Shaping a nanobody against a CBS domain-containing protein

The surface we are looking at belongs to a CBS domain-containing protein from Asticcacaulis. The patch the nanobody covers is assembled from helices, a short piece of strand and several loops, and it mixes charged side chains with nonpolar ones. Every structure and binding outcome here is computed, not measured.

Here is the target: MHVKDIMSADFKFARPQTTLREAAVLMRDGDYGYLPIGDSEKLKGAVTDRDIVIRAVAAGLSADTPVSEIMSESIIYCFEDDDIREAADMMKREQIRRLAVLNDAKRLVGIITLGDIARADEQRLAGEIELQVAQPA

And here is the starting nanobody: EVQLVESGGGLVQPGGSLRLSCAASGFTGKILSMSWVRQAPGKGLEWIGRITVIGQTYYNPSLQSLVTISRDNSKNTLYLQMNSLRAEDTATYYCARAISSDIEDMDYWGQGTTVTVSS

Folding the sequences together gives this model.
Amino acid sequence: MHVKDIMSADFKFARPQTTLREAAVLMRDGDYGYLPIGDSEKLKGAVTDRDIVIRAVAAGLSADTPVSEIMSESIIYCFEDDDIREAADMMKREQIRRLAVLNDAKRLVGIITLGDIARADEQRLAGEIELQVAQPA
Amino acid sequence: EVQLVESGGGLVQPGGSLRLSCAASGFTGKILSMSWVRQAPGKGLEWIGRITVIGQTYYNPSLQSLVTISRDNSKNTLYLQMNSLRAEDTATYYCARAISSDIEDMDYWGQGTTVTVSS
Repeated sequence: MHVKDIMSADFKFARPQTTLREAAVLMRDGDYGYLPIGDSEKLKGAVTDRDIVIRAVAAGLSADTPVSEIMSESIIYCFEDDDIREAADMMKREQIRRLAVLNDAKRLVGIITLGDIARADEQRLAGEIELQVAQPA
Repeated sequence: EVQLVESGGGLVQPGGSLRLSCAASGFTGKILSMSWVRQAPGKGLEWIGRITVIGQTYYNPSLQSLVTISRDNSKNTLYLQMNSLRAEDTATYYCARAISSDIEDMDYWGQGTTVTVSS
């Protein structure tokens, strides 16, 4: 099973100039705690709601500050053709719940979450349990 | 008017150290991310590193062991500390205001300060 099979391709990203206020509104209204940052779909960074609290609010930055001031430019990403187990291993290793998904031209094509992987794995496991329950003890 | 002014360049012997400064003036708000970039004679631009308003730093991996970027927000000043200088570090050094680490995202540039490393 590949990342592109379960990723969200209907995602939003923001520009480096997007303010913290605008980013927080996007996160609040869209049920996202993770926002990729780019220009013309080239990935330049990412910001989380935790980043806004820890890096901006704690430092006394105004809500009009661009997200580029607190975003992470060392972006953790995977490719759309990767196996979902590789994506899960990366999330575990880096202690993150979301990954940007790139194509082979390194353009952003989706977002994959730990929830996406868990949901796909639950459907597989449920099928295996149904087969075992149908078998005589 | 917005100005970025580099200083601290000059002649230095190999193995020496040098600290460059970039004073920012004329901004109508807080100073945002700043970058150092250099250009050796006859060569293209080489990005050195970026520092954000909160002090996060990003470096060119090939230069990371040789340089340290810092800032003093109370003085609107950016610094580049260079150590163990070699002849190949001879260049004009620029500071630039940057929205990211990409040179294409730098919108204001200083006039540069020249560093010559000569034995």

Numbering runs sequentially along each chain, not by an antibody scheme. Each design is made from the best so far, which we call the baseline, and compared with it. We begin with a nanobody that has no reliable predicted position on the target.

We start in the binder's third binding loop, CDR3, where S100->G makes predicted binding about the same. Glycine removes the serine side chain and frees the backbone, but neither version settles on the target, so we have no contacts to compare. The baseline keeps its serine.

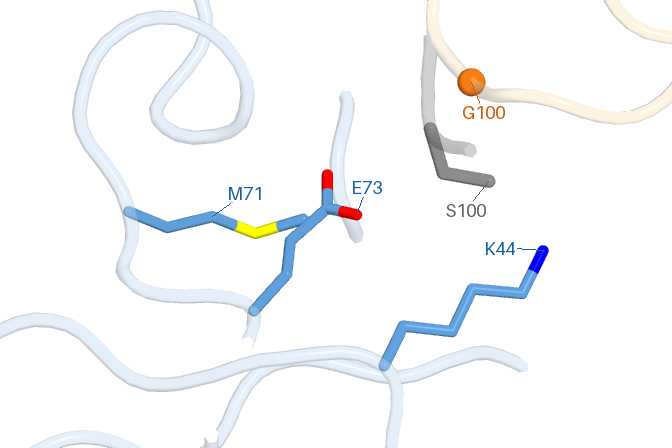
Binder mutation S100->G, with the old side chain in gray, the new residue in orange, and target K44, M71 and E73 in blue. Dashes in these pictures mark polar contacts in a single prediction; a bond that most other predictions lack is treated as absent in the text.

Next, T52->K and I54->W in CDR2 come together with S101->K in CDR3. This form of the binder is predicted to grip the target less tightly. It gains two positive charges and a bulky ring, still without a dependable pose. We cannot single out a cause, and none of these mutations is kept.

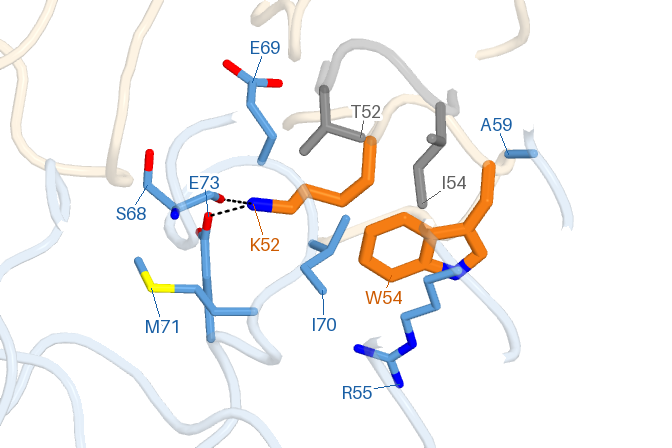
Binder mutations I54->W and T52->K, with target residues including R55, A59, E69 and I70.

Now take I54->Y alone. The expected effect on affinity is detrimental. A branched aliphatic side chain becomes a larger aromatic one, which may fit this position poorly, though we have no trustworthy contacts to test that idea. Isoleucine stays.

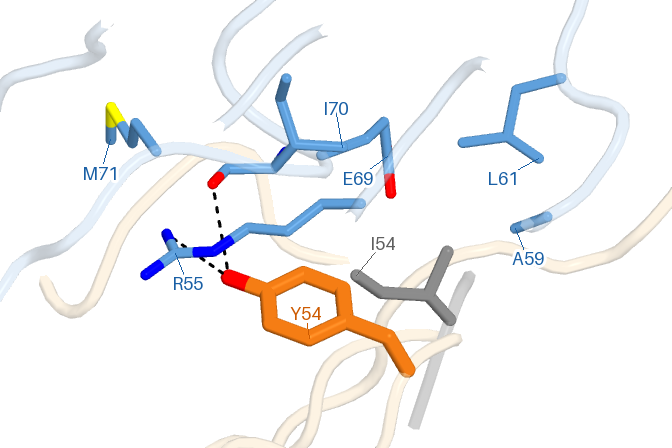
Binder mutation I54->Y, with target residues including R55, A59 and L61.

Should the binder carry S101->Y, its predicted affinity will hold roughly steady. The added ring does nothing to settle the nanobody into a clear position, so we learn little about its surroundings. The starting sequence remains the baseline.

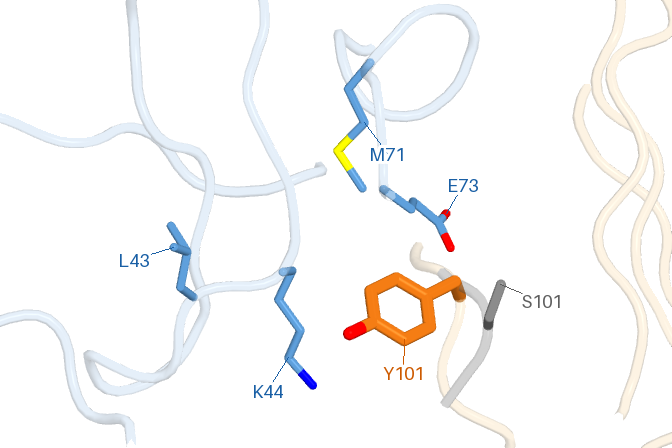
Binder mutation S101->Y, with target L43, K44, M71 and E73.

Computed affinity following S100->T turns out higher. We now have a credible pose, in which binder T100 rests against P16 in a target loop. Threonine keeps serine's hydroxyl and adds a methyl group. Since glycine here changes little, that extra nonpolar bulk, well suited to a proline ring, is a plausible source of the gain. This becomes the baseline.

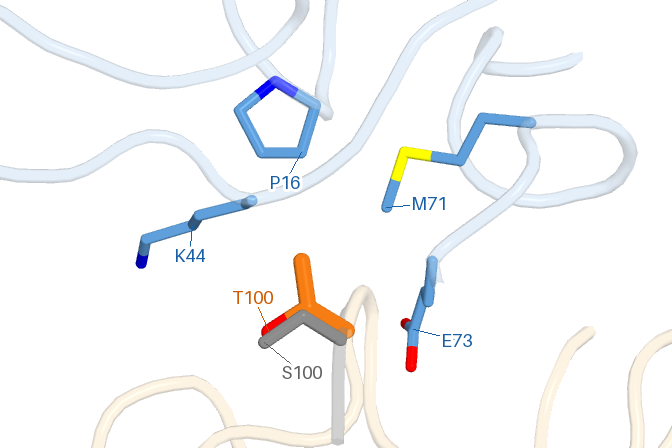
Binder mutation S100->T, with target P16, K44, M71 and E73.

Over in CDR1, S33->M makes predicted binding far weaker. In the baseline, binder S33 hydrogen bonds to target E69, a helix residue, through both its backbone and its side chain. With methionine, the complex can no longer be placed reliably. The missing hydroxyl and the extra length probably both count against it, and we keep serine.

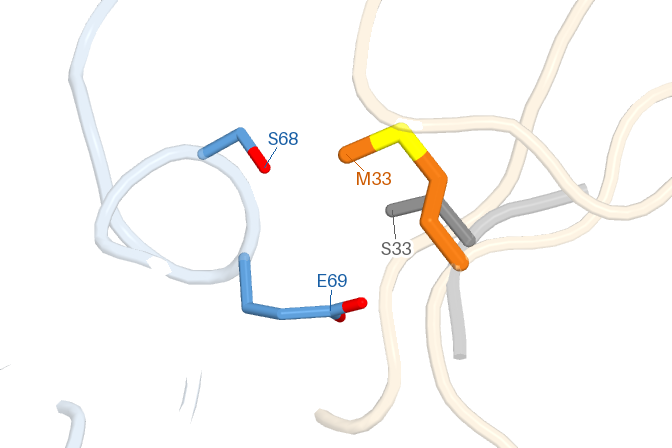
Binder mutation S33->M, with target S68 and E69.

The Y58->N form of the binder, altered in CDR2, is predicted to grip more tightly. The tyrosine lies against target E73 and hydrogen bonds to the backbone of target M71 and E73, whereas asparagine only grazes E73. Those losses hardly explain a gain. But binder T100 now also reaches target K44 and M71, so perhaps the smaller residue lets CDR3 sit closer. We carry N58 forward.

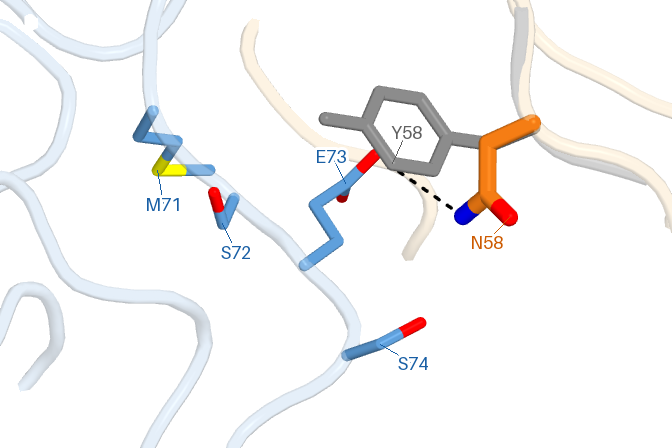
Binder mutation Y58->N, with target M71, S72, E73 and S74.

Back in CDR3, consider D102->W. The modelled effect on affinity is beneficial. The aspartate forms salt bridges with K42 and K44 on the target's strand; tryptophan instead lies against those same lysines, while binder T100 loses touch with K44. Remember that lysine has a long hydrocarbon stem beneath its charge. Covering those stems with a broad ring may be worth more than the ion pairs. W102 joins the baseline.

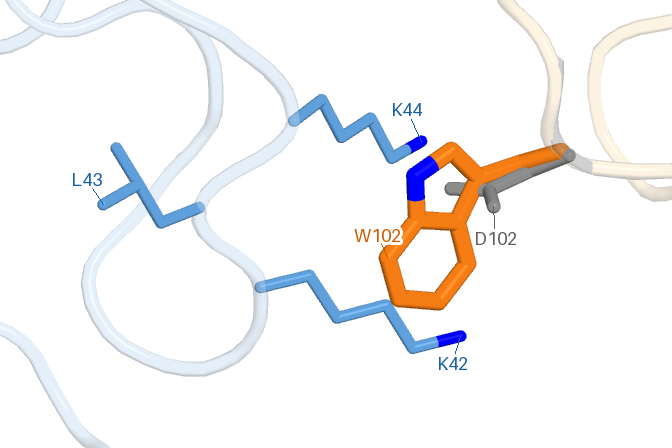
Binder mutation D102->W, with target K42, L43 and K44.

Should the binder carry S101->N, its affinity is expected to fall. In the present pose, serine hydrogen bonds to target E73 through both backbone and side chain. Asparagine still touches E73 but makes neither bond, and binder R50 no longer lies against that glutamate. The longer polar group seems to upset the local geometry, so S101 stays.

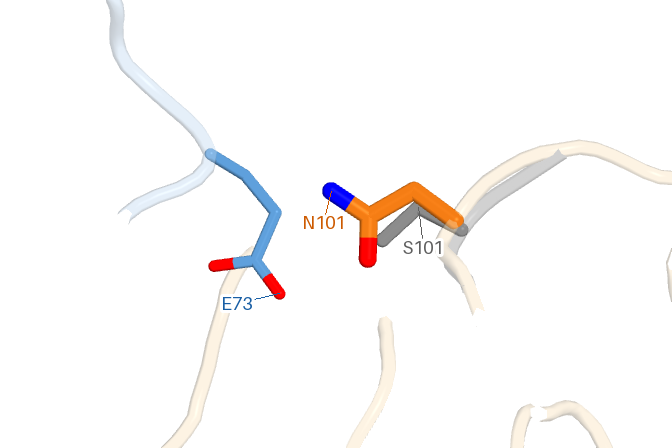
Binder mutation S101->N, with target E73.

Predicted affinity following T52->N turns out lower. Both residues sit against target E69 and hydrogen bond to its backbone, so their own contacts do not explain the difference. What disappears is a hydrogen bond from binder Q56 to the backbone of target M71, possibly a sign that CDR2 has shifted. We keep threonine.

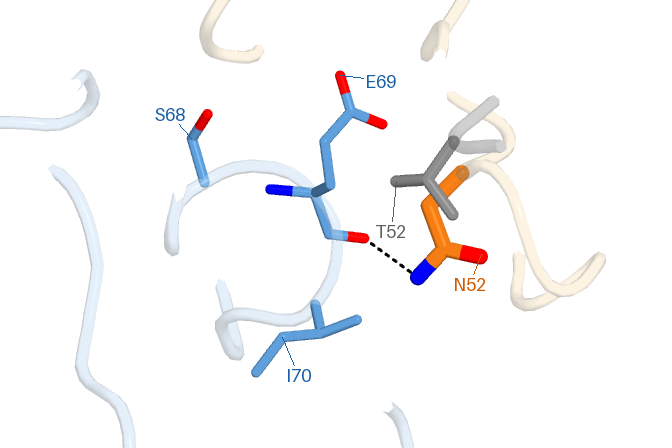
Binder mutation T52->N, with target S68, E69 and I70.

Also in CDR2, R50->S makes modelled binding much weaker. The arginine hydrogen bonds to the backbone of target S68, and both lies against target E73 and forms a salt bridge with it. Serine has neither the reach nor the charge to span those sites, which likely explains why the pose becomes uncertain. The baseline holds on to R50.

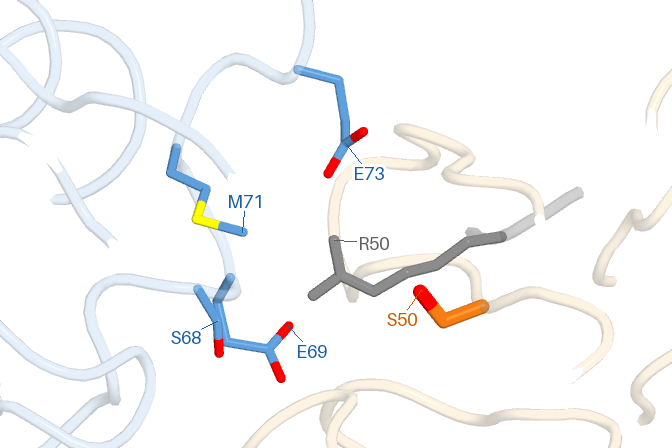
Binder mutation R50->S, with target S68, E69, M71 and E73.

The T52->H form of the binder is predicted to grip far less tightly. Where threonine nestles against target E69 and bonds to its backbone, histidine leaves us without a convincing complex. Taken with the asparagine result, this suggests a snug site that suits threonine's compact, branched shape. The baseline is unchanged.

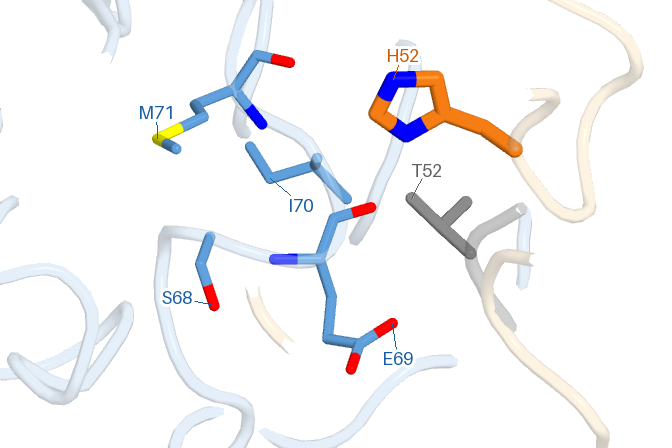
Binder mutation T52->H, with target S68, E69, I70 and M71.

What about I54->D? The expected effect on affinity is strongly detrimental. Isoleucine presses against target R55 and L61, and with aspartate no dependable pose remains. You might expect an acid to pair with that arginine, but the site apparently favors nonpolar contact with the leucine and the arginine's stem. Tyrosine also fares worse than isoleucine in the starting sequence, so shape probably matters too. I54 stays.

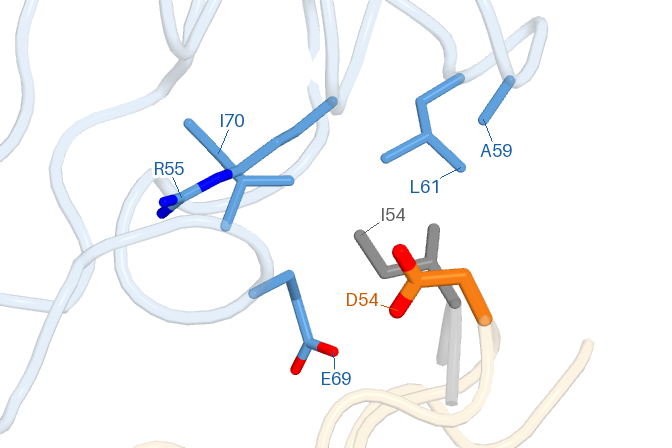
Binder mutation I54->D, laid onto the earlier design's pose, with target residues including R55, A59 and L61.

Should the binder carry V53->L and Q56->M in CDR2 along with I99->L in CDR3, its predicted affinity will rise. Binder L53 keeps valine's backbone hydrogen bond to target E69 but gives up its packing against target L61 and E69. Binder M56 trades glutamine's bond to the target M71 backbone for contact with target R55 and I70, a reasonable setting for a flexible nonpolar chain.

Meanwhile, binder L99 retains isoleucine's contacts with target P16, P66 and S68, including the backbone hydrogen bond to S68, and adds target Q17. Binder T52 loses its bond to the target E69 backbone. The new packing may outweigh these losses, but we cannot credit any one mutation. All three enter the baseline.

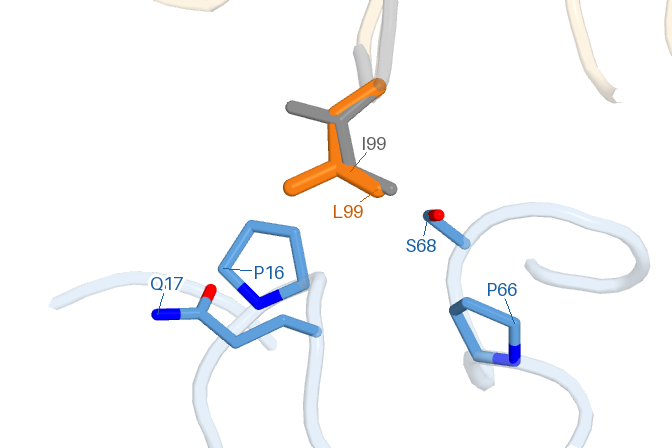
Binder mutation I99->L, with target P16, Q17, P66 and S68.

Computed affinity following the reversal L99->I turns out essentially unchanged. Isoleucine still meets target P16, Q17 and P66 and keeps the backbone hydrogen bond to S68, though it no longer packs against that serine. Either isomer seems to serve, which points toward binder L53, M56 or both as the source of the previous gain. We stay with L99.

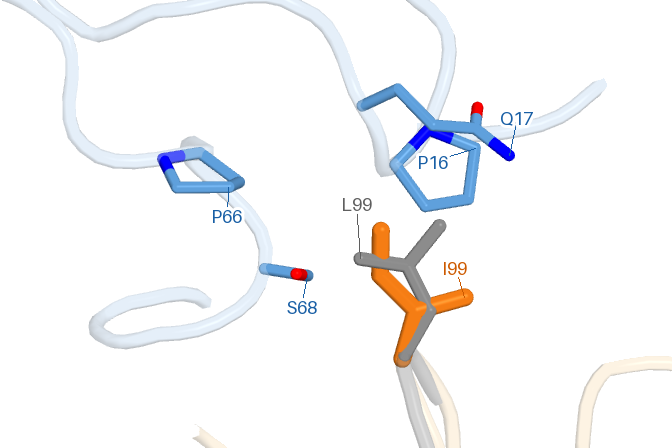
Binder mutation L99->I, with target P16, Q17, P66 and S68.

Combining S33->H, T52->I and E104->Y, one in each binding loop, makes predicted binding far weaker. In the baseline, binder S33 hydrogen bonds to target E69, and binder T52 rests against it. Binder E104 lies along target K42 and forms salt bridges with K42 and K44. The variant has no reliable placement. Crowding around E69 and the lost charge are both plausible causes that we cannot separate, and none of the mutations is kept.

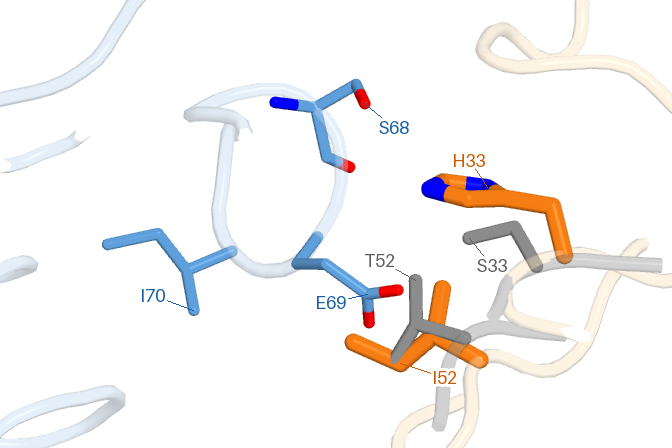
Binder mutations S33->H and T52->I, with target S68, E69 and I70.

The best design overall therefore carries V53->L, Q56->M, Y58->N, I99->L, S100->T and D102->W. It is predicted to bind far better than the starting nanobody, although its modelled interface is only moderately certain.

Here is its sequence: EVQLVESGGGLVQPGGSLRLSCAASGFTGKILSMSWVRQAPGKGLEWIGRITLIGMTNYNPSLQSLVTISRDNSKNTLYLQMNSLRAEDTATYYCARALTSWIEDMDYWGQGTTVTVSS

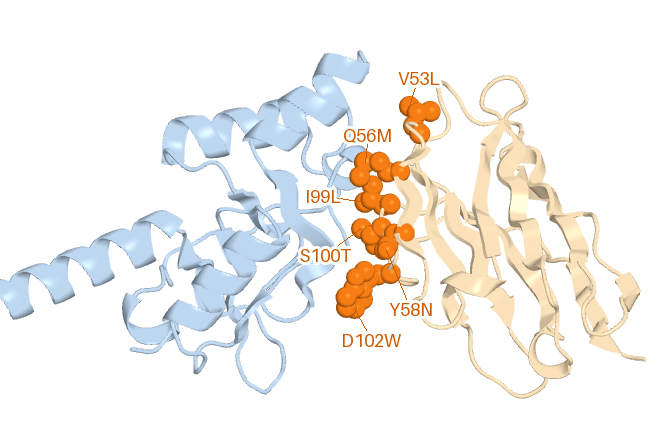
The whole final complex, with the target in pale blue, the binder in pale orange, and side chains that differ from the start as orange spheres.

So what does this target want from a binder? The predictions favor closely fitted polar partners for two target glutamates. Target E69 takes hydrogen bonds from binder S33 and the backbone of L53, with binder L32 and a compact T52 alongside. Target E73 takes hydrogen bonds from a small serine at binder 101 and a salt bridge from the long, positive R50. Nearby, asparagine is favored over tyrosine at binder 58, and in the final model it hydrogen bonds to target S74.

Around that polar center, the predictions favor nonpolar packing: binder I54 against target R55 and L61, binder M56 against target R55 and I70, leucine or isoleucine at binder 99 against target P16 and P66, and binder T100 against target P16 and M71. For target K42 and K44, they favor a broad ring at binder 102, with binder E104 and D105 still supplying negative charge.

What they advise against is enlarging binder S33 or T52, shortening R50 to serine, putting an acid or an aromatic ring at 54, or swapping S101 for asparagine. In these models, you do best by preserving the side chains that hydrogen bond or pair with the two glutamates and adjusting the packing around them.